# Fitting a nanobody to a YolD-like protein

Our target is a YolD-like protein: MARNQRLVTDLDFQEAVEKQAAVRVFKDDHMVDSNAVVLRYSEKTVVVQTRVSDLTYYDRETCEFFEMKK

Our starting binder is a nanobody: EVQLVESGGRLVRTGGSLRLSCAASGFISSIDLIGWFRQAPGKEREVVAAILLQDDFTTHASFVKGRFTISRDNAKNTVYLQMNSLKPEDTAVYYCAANSRRNSNLARNAEYWGQGTQVTVSS

A model of the two together, with the target as the first chain:
């Protein structure tokens, strides 16, 4: 199985930030990001980074986030 | 069109502070994200900080967390980067960039870039 636990609650995201969890990000049932580390989140937004030159602000309401197993 | 103009870069000593400005003009109502990037000679461009204009949600790169702060003055259409405790390795050209949409990489999908402002930190 390519995906693990879906991140849904603020607690899920807070835990992901604290442990520097990598996630897969889906929008409209398409994977749009992978190996993306969760940096910050808010009620409406999740911010991830894959490389030093990259930063992506995702809409929390329209995207799904799944923690990757290392 | 949107134009971005950086200002404030100059020579400072190690431990010093600078405040950079990114002034936006033109059709700015279409802009959702603004970020600061830097590039030193021979190095890859890296993200420094970004702000989502909708609700002022900021993010700072891990290497500058605690020393640099992004902020904005909505009334002046200006975004700032306050840089404290500067080190020689902070020497770079600093750029602001803007994007009209989320769910896309800020740097690779940036629609507008400023011309850059040089920051030089001496020992």

Numbering is sequential along each chain, with no antibody scheme, and residues belong to the binder unless marked as the target's.

The site is a set of strands and neighbouring loops. At the start, CDR2 lies against target L39 to S42, T45, V47 and Y57. CDR3 runs along target D54 to D59, while the framework meets the target loop around V52 and S53. Every structure here, and every gain or loss in affinity, is computed rather than measured.

## CDR3 and the target loop at D54

We begin with L52V, L106F and R108N, and predicted affinity falls sharply. In the starting design, L52 rests on target Y57, L106 pairs its backbone with target L55, and R108 forms a salt bridge with target D54, though close to the positive target R51. Losing that bridge may matter, but the variant has no reliable pose to inspect.

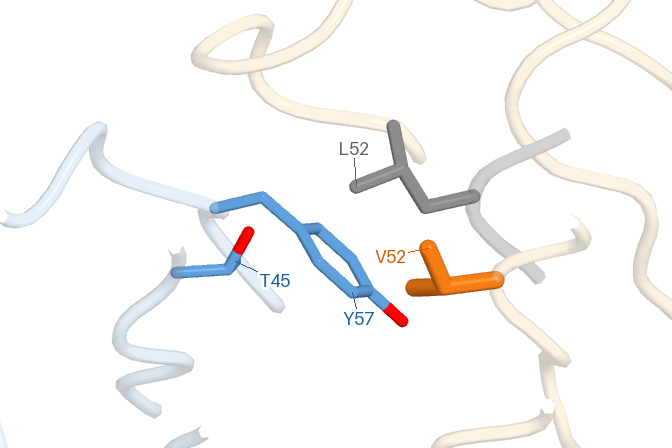
L52V is shown near target T45 and Y57, with the old side chain gray, the new one orange and target residues blue. The close-ups each come from a single predicted structure, whose polar contacts are dashed; the discussion ignores those that don't recur across predictions.

Next, S104G, L106D and R108S rank lower than the start. The salt bridge is again removed, and the new aspartate could repel target D54. With no dependable pose, that remains an inference, and the start stays the current lead.

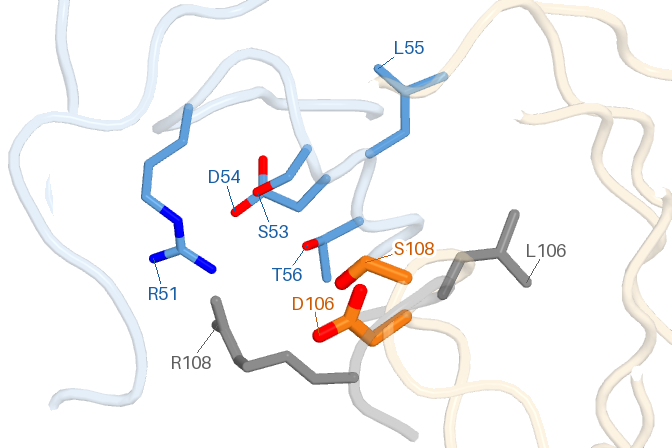
L106D and R108S are shown with target R51 and S53 to T56.

## CDR2 and the patch around target S42

The swaps F57L, N103T and S104G are predicted to strengthen binding. Leucine keeps the phenylalanine's contacts with target R40, Y41, S42 and T45, giving up those with target V47 and Y57. T103 loses a hydrogen bond to target D59 but lies along target Y57 to D59. Where S104 only grazed the target, G104 bonds backbone to backbone with target Y57, perhaps helped by glycine's flexibility. We cannot divide the credit, and all three swaps enter the current lead.

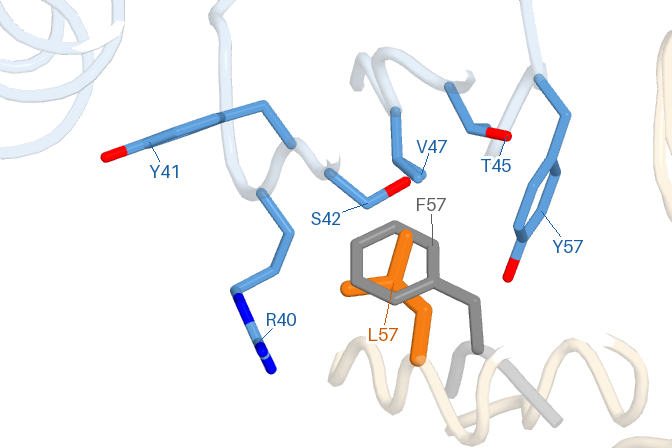
F57L is shown among target R40, Y41, S42, T45, V47 and Y57.

With D55G, L57I and N105S, the ranking drops steeply, and no trustworthy pose emerges. In the current lead, D55 hydrogen-bonds to target S42, and N105 to target D54 and T56. Shortening both side chains could break those links, while isoleucine branches closer to the backbone than leucine and may fit differently.

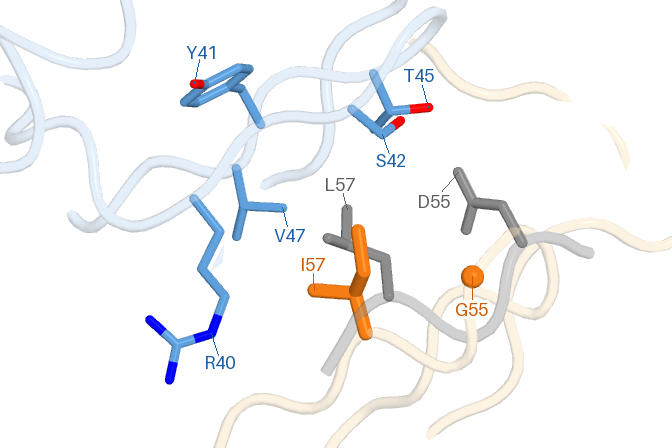
L57I and D55G are shown beside target R40 to S42, T45 and V47.

The pair L33K and T58S is expected to reduce affinity. Lysine still leans on target Y57, but brings a charge to a hydrophobic contact. Serine keeps the backbone bond to target R40 and loses threonine's additional hydrogen bond to it. Either could be responsible.

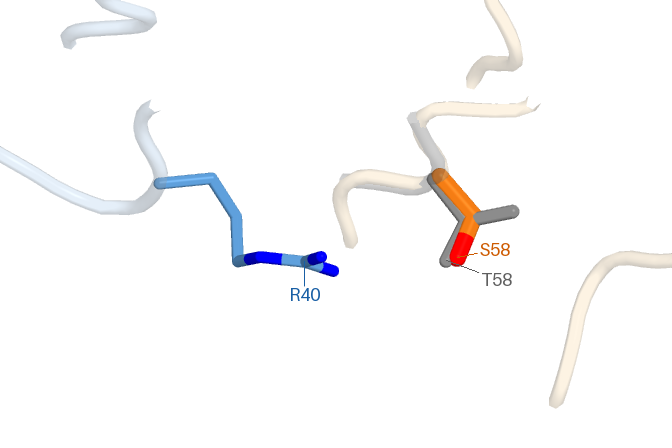
T58S is shown next to target R40.

## Contacts at target R40 and L55

Now take T58P, L106F and A107R: predicted affinity rises. Proline retains the backbone bond to target R40 and replaces threonine's other hydrogen bond with packing. F106, like leucine, both touches target L55 and pairs with its backbone. R107 brushes the target loop, where alanine had no stable contact.

The pose also shifts, bringing framework E44 and E46 onto target V52, while D55 loses its bond to target S42. The gain may therefore reflect how the whole nanobody sits. This variant becomes the current lead.

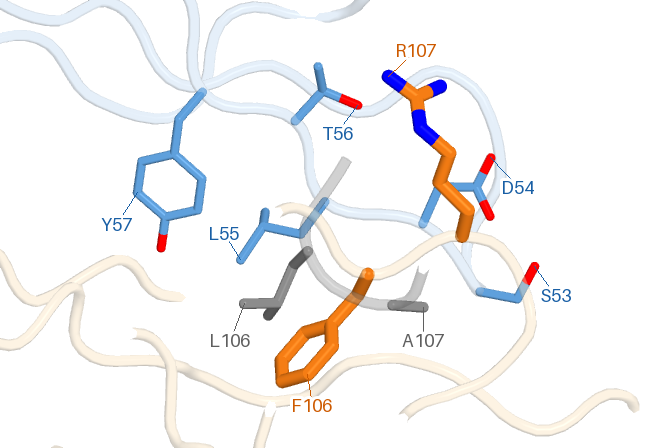
L106F and A107R are shown along target S53 to Y57.

A variant carrying P58T, N105Y and R107V ranks far lower. Y105 moves its packing from target T56 to Y57, and T58 lacks proline's packing against target R40. V107 takes over the backbone pairing with target L55 from F106. That suggests CDR3 has slipped along its partner, so new contacts need not mean a better fit.

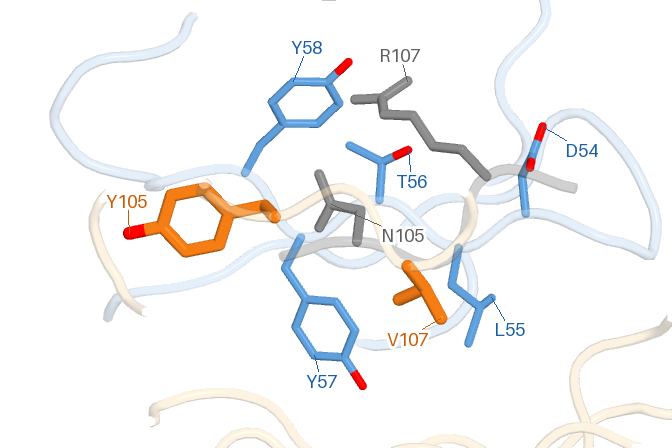
N105Y and R107V are shown along target D54 to Y58.

## The CDR2 tip and target T45

Together, Q54R and D55E are expected to enhance affinity. Position 54 makes no lasting contact before or after. D55 only skimmed target T45, whereas E55 hydrogen-bonds to both target S42 and T45. Glutamate's extra methylene plausibly lets its carboxylate reach those hydroxyls, although an indirect effect of R54 remains possible. Both swaps join the current lead.

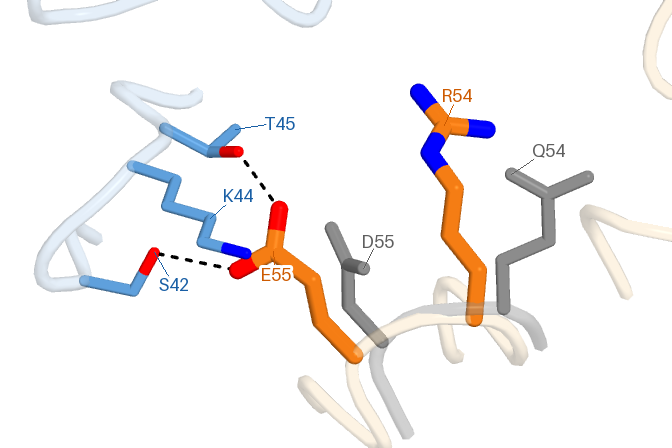
D55E and Q54R are shown with target S42, K44 and T45.

For E55H, L57Y and R108T, predicted binding is much weaker, and the pose is uncertain. The swaps remove that carboxylate and put a large polar ring where leucine meets target R40, S42 and T45. They also replace R108, which now rests against target S53 and uses its backbone to bond with target S53 and D54.

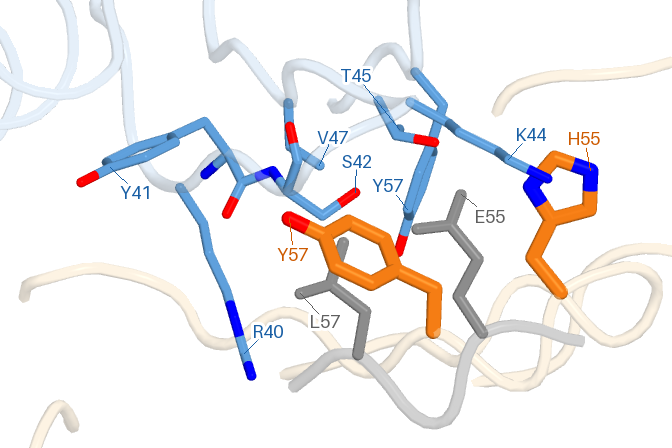
L57Y and E55H are shown with target residues including R40, S42, K44 and T45.

Predicted affinity also falls a long way with L52F, E55D and R107A. F52 makes only glancing contact with target Y57, where leucine sat firmly. D55 loses the bonds to target S42 and T45, consistent with the idea that reach matters. A107 gains contact with target D54, but its neighbours N105 and F106 lose packing.

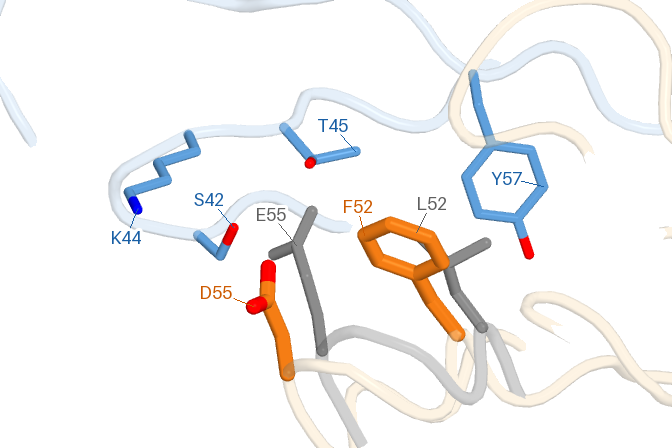
E55D and L52F are shown near target S42, K44, T45 and Y57.

## The target strands and the loop between them

Combining L57F, P58T and R107A is predicted to weaken binding. All three restore starting residues. Phenylalanine adds contacts with target Y41 and V47, and the other two positions keep much the same contacts. Elsewhere, framework V47 loses its backbone pairing with target V52, and N105 lets go of target T56 and Y57. Those losses may outweigh the broader packing.

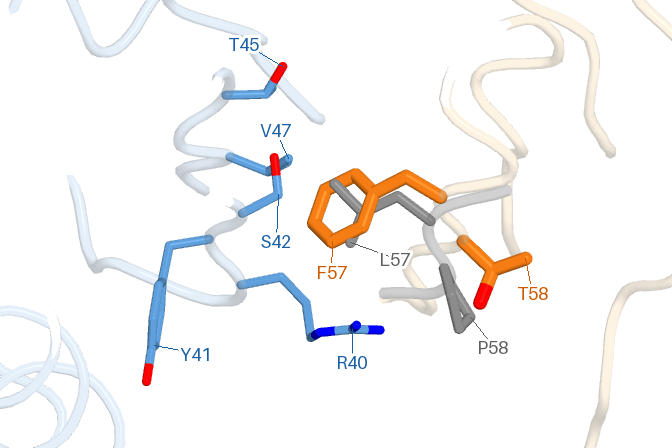
L57F and P58T are shown against target R40 to S42, T45 and V47.

The variant with L33W and F106E ranks lower. Tryptophan contacts target Y57 as leucine did. E106, however, loses both the packing and the backbone bond at target L55, and N105 and R108 lose bonds too. A charged side chain seems a poor partner for that hydrophobic leucine.

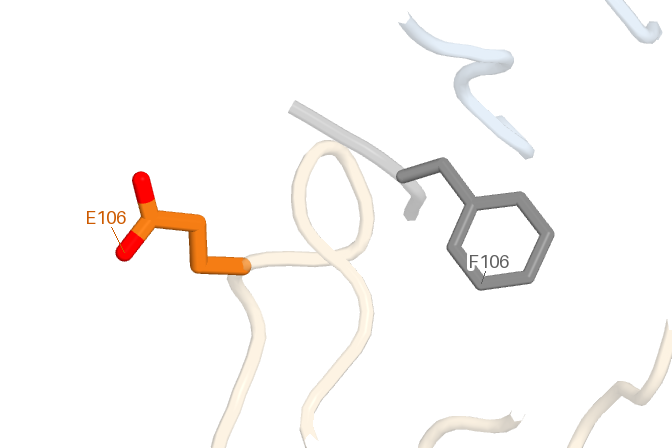
F106E is shown with the old binder laid onto the new pose, and no target residue is close enough to be drawn.

With L57Q and R108T, we see a large fall in predicted affinity. Glutamine keeps only a faint touch on target R40 out of leucine's packing, and T108 no longer holds target S53 or D54. Two separate parts of the interface loosen, so neither swap takes the blame alone.

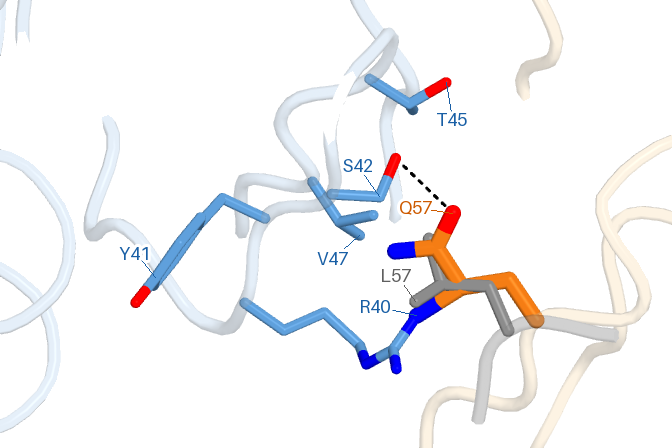
L57Q is shown facing target R40 to S42, T45 and V47.

E55V, L57I and F106Y are expected to reduce affinity greatly. Valine cannot make glutamate's side-chain hydrogen bonds, isoleucine reshapes the contact near target R40, and tyrosine adds a hydroxyl to the ring that met target L55. Without a credible pose, contacts cannot tell us which matters.

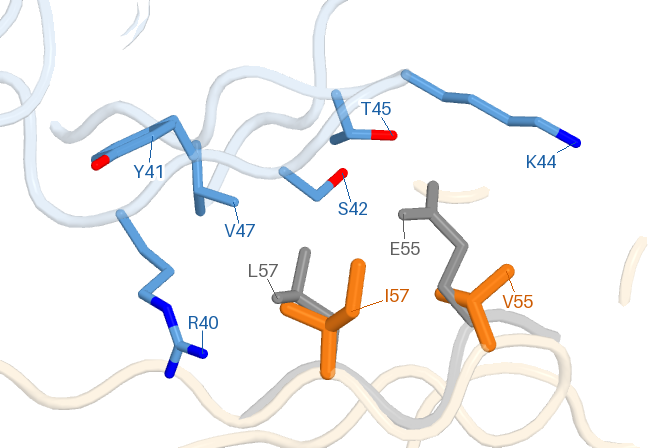
L57I and E55V are shown near target R40, S42 and T45, with the variant laid onto the earlier design's pose.

The set E55N, R107K and R108H ranks far below the current lead and cannot be placed reliably. Asparagine is neutral and shorter than glutamate, so it may miss target S42 and T45. Lysine preserves the charge at a marginal contact, while histidine lacks the long arginine chain that lay against target S53.

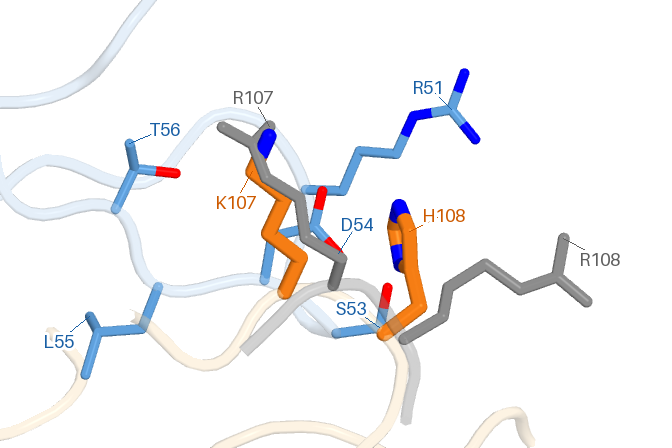
R108H and R107K are shown near target R51 and S53 to T56, with the variant laid onto the earlier design's pose.

With L52N, P58I and R102P, predicted affinity falls. N52 still touches target Y57, I58 keeps the backbone bond to target R40, and position 102 has no stable contact either way. The contacts do not explain this result.

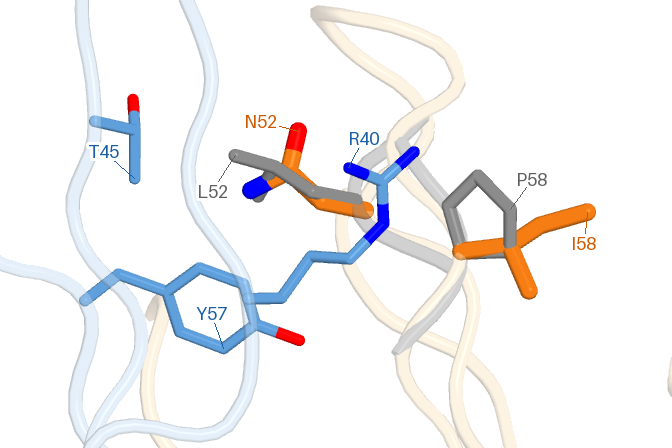
L52N and P58I are shown with target R40, T45 and Y57.

## The whole interface

The best design carries Q54R, D55E, F57L, T58P, N103T, S104G, L106F and A107R. It ranks far above the start, and its interface is predicted with confidence.

Here is its sequence: EVQLVESGGRLVRTGGSLRLSCAASGFISSIDLIGWFRQAPGKEREVVAAILLREDLPTHASFVKGRFTISRDNAKNTVYLQMNSLKPEDTAVYYCAANSRRTGNFRRNAEYWGQGTQVTVSS

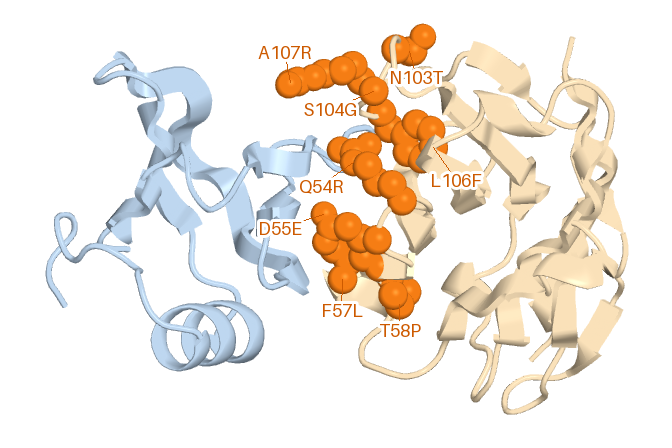
The final complex is shown with the target pale blue, the binder pale orange and side chains that differ from the start as orange spheres.

So what does this target want? Because swaps always came in groups, each preference is an inference. In CDR2, the predictions favor glutamate at 55, long enough to reach target S42 and T45, with leucine at 57 and proline at 58 beside target R40. T59 covers target L39, R40 and V47, and leucines at 33 and 52 give target Y57 hydrophobic partners.

Along target V52 to Y57, they favor hydrogen bonds to the target's backbone, supplied by framework V47 and by N105, F106 and R108. A hydrophobic side chain suits 106 and arginine suits 108, with framework E44 and E46 against target V52.

The predictions argue against an acid at 106, a shorter or uncharged residue at 55, isoleucine or a polar side chain at 57, and replacing L52 or R108. They also caution against gaining packing at the expense of existing backbone bonds.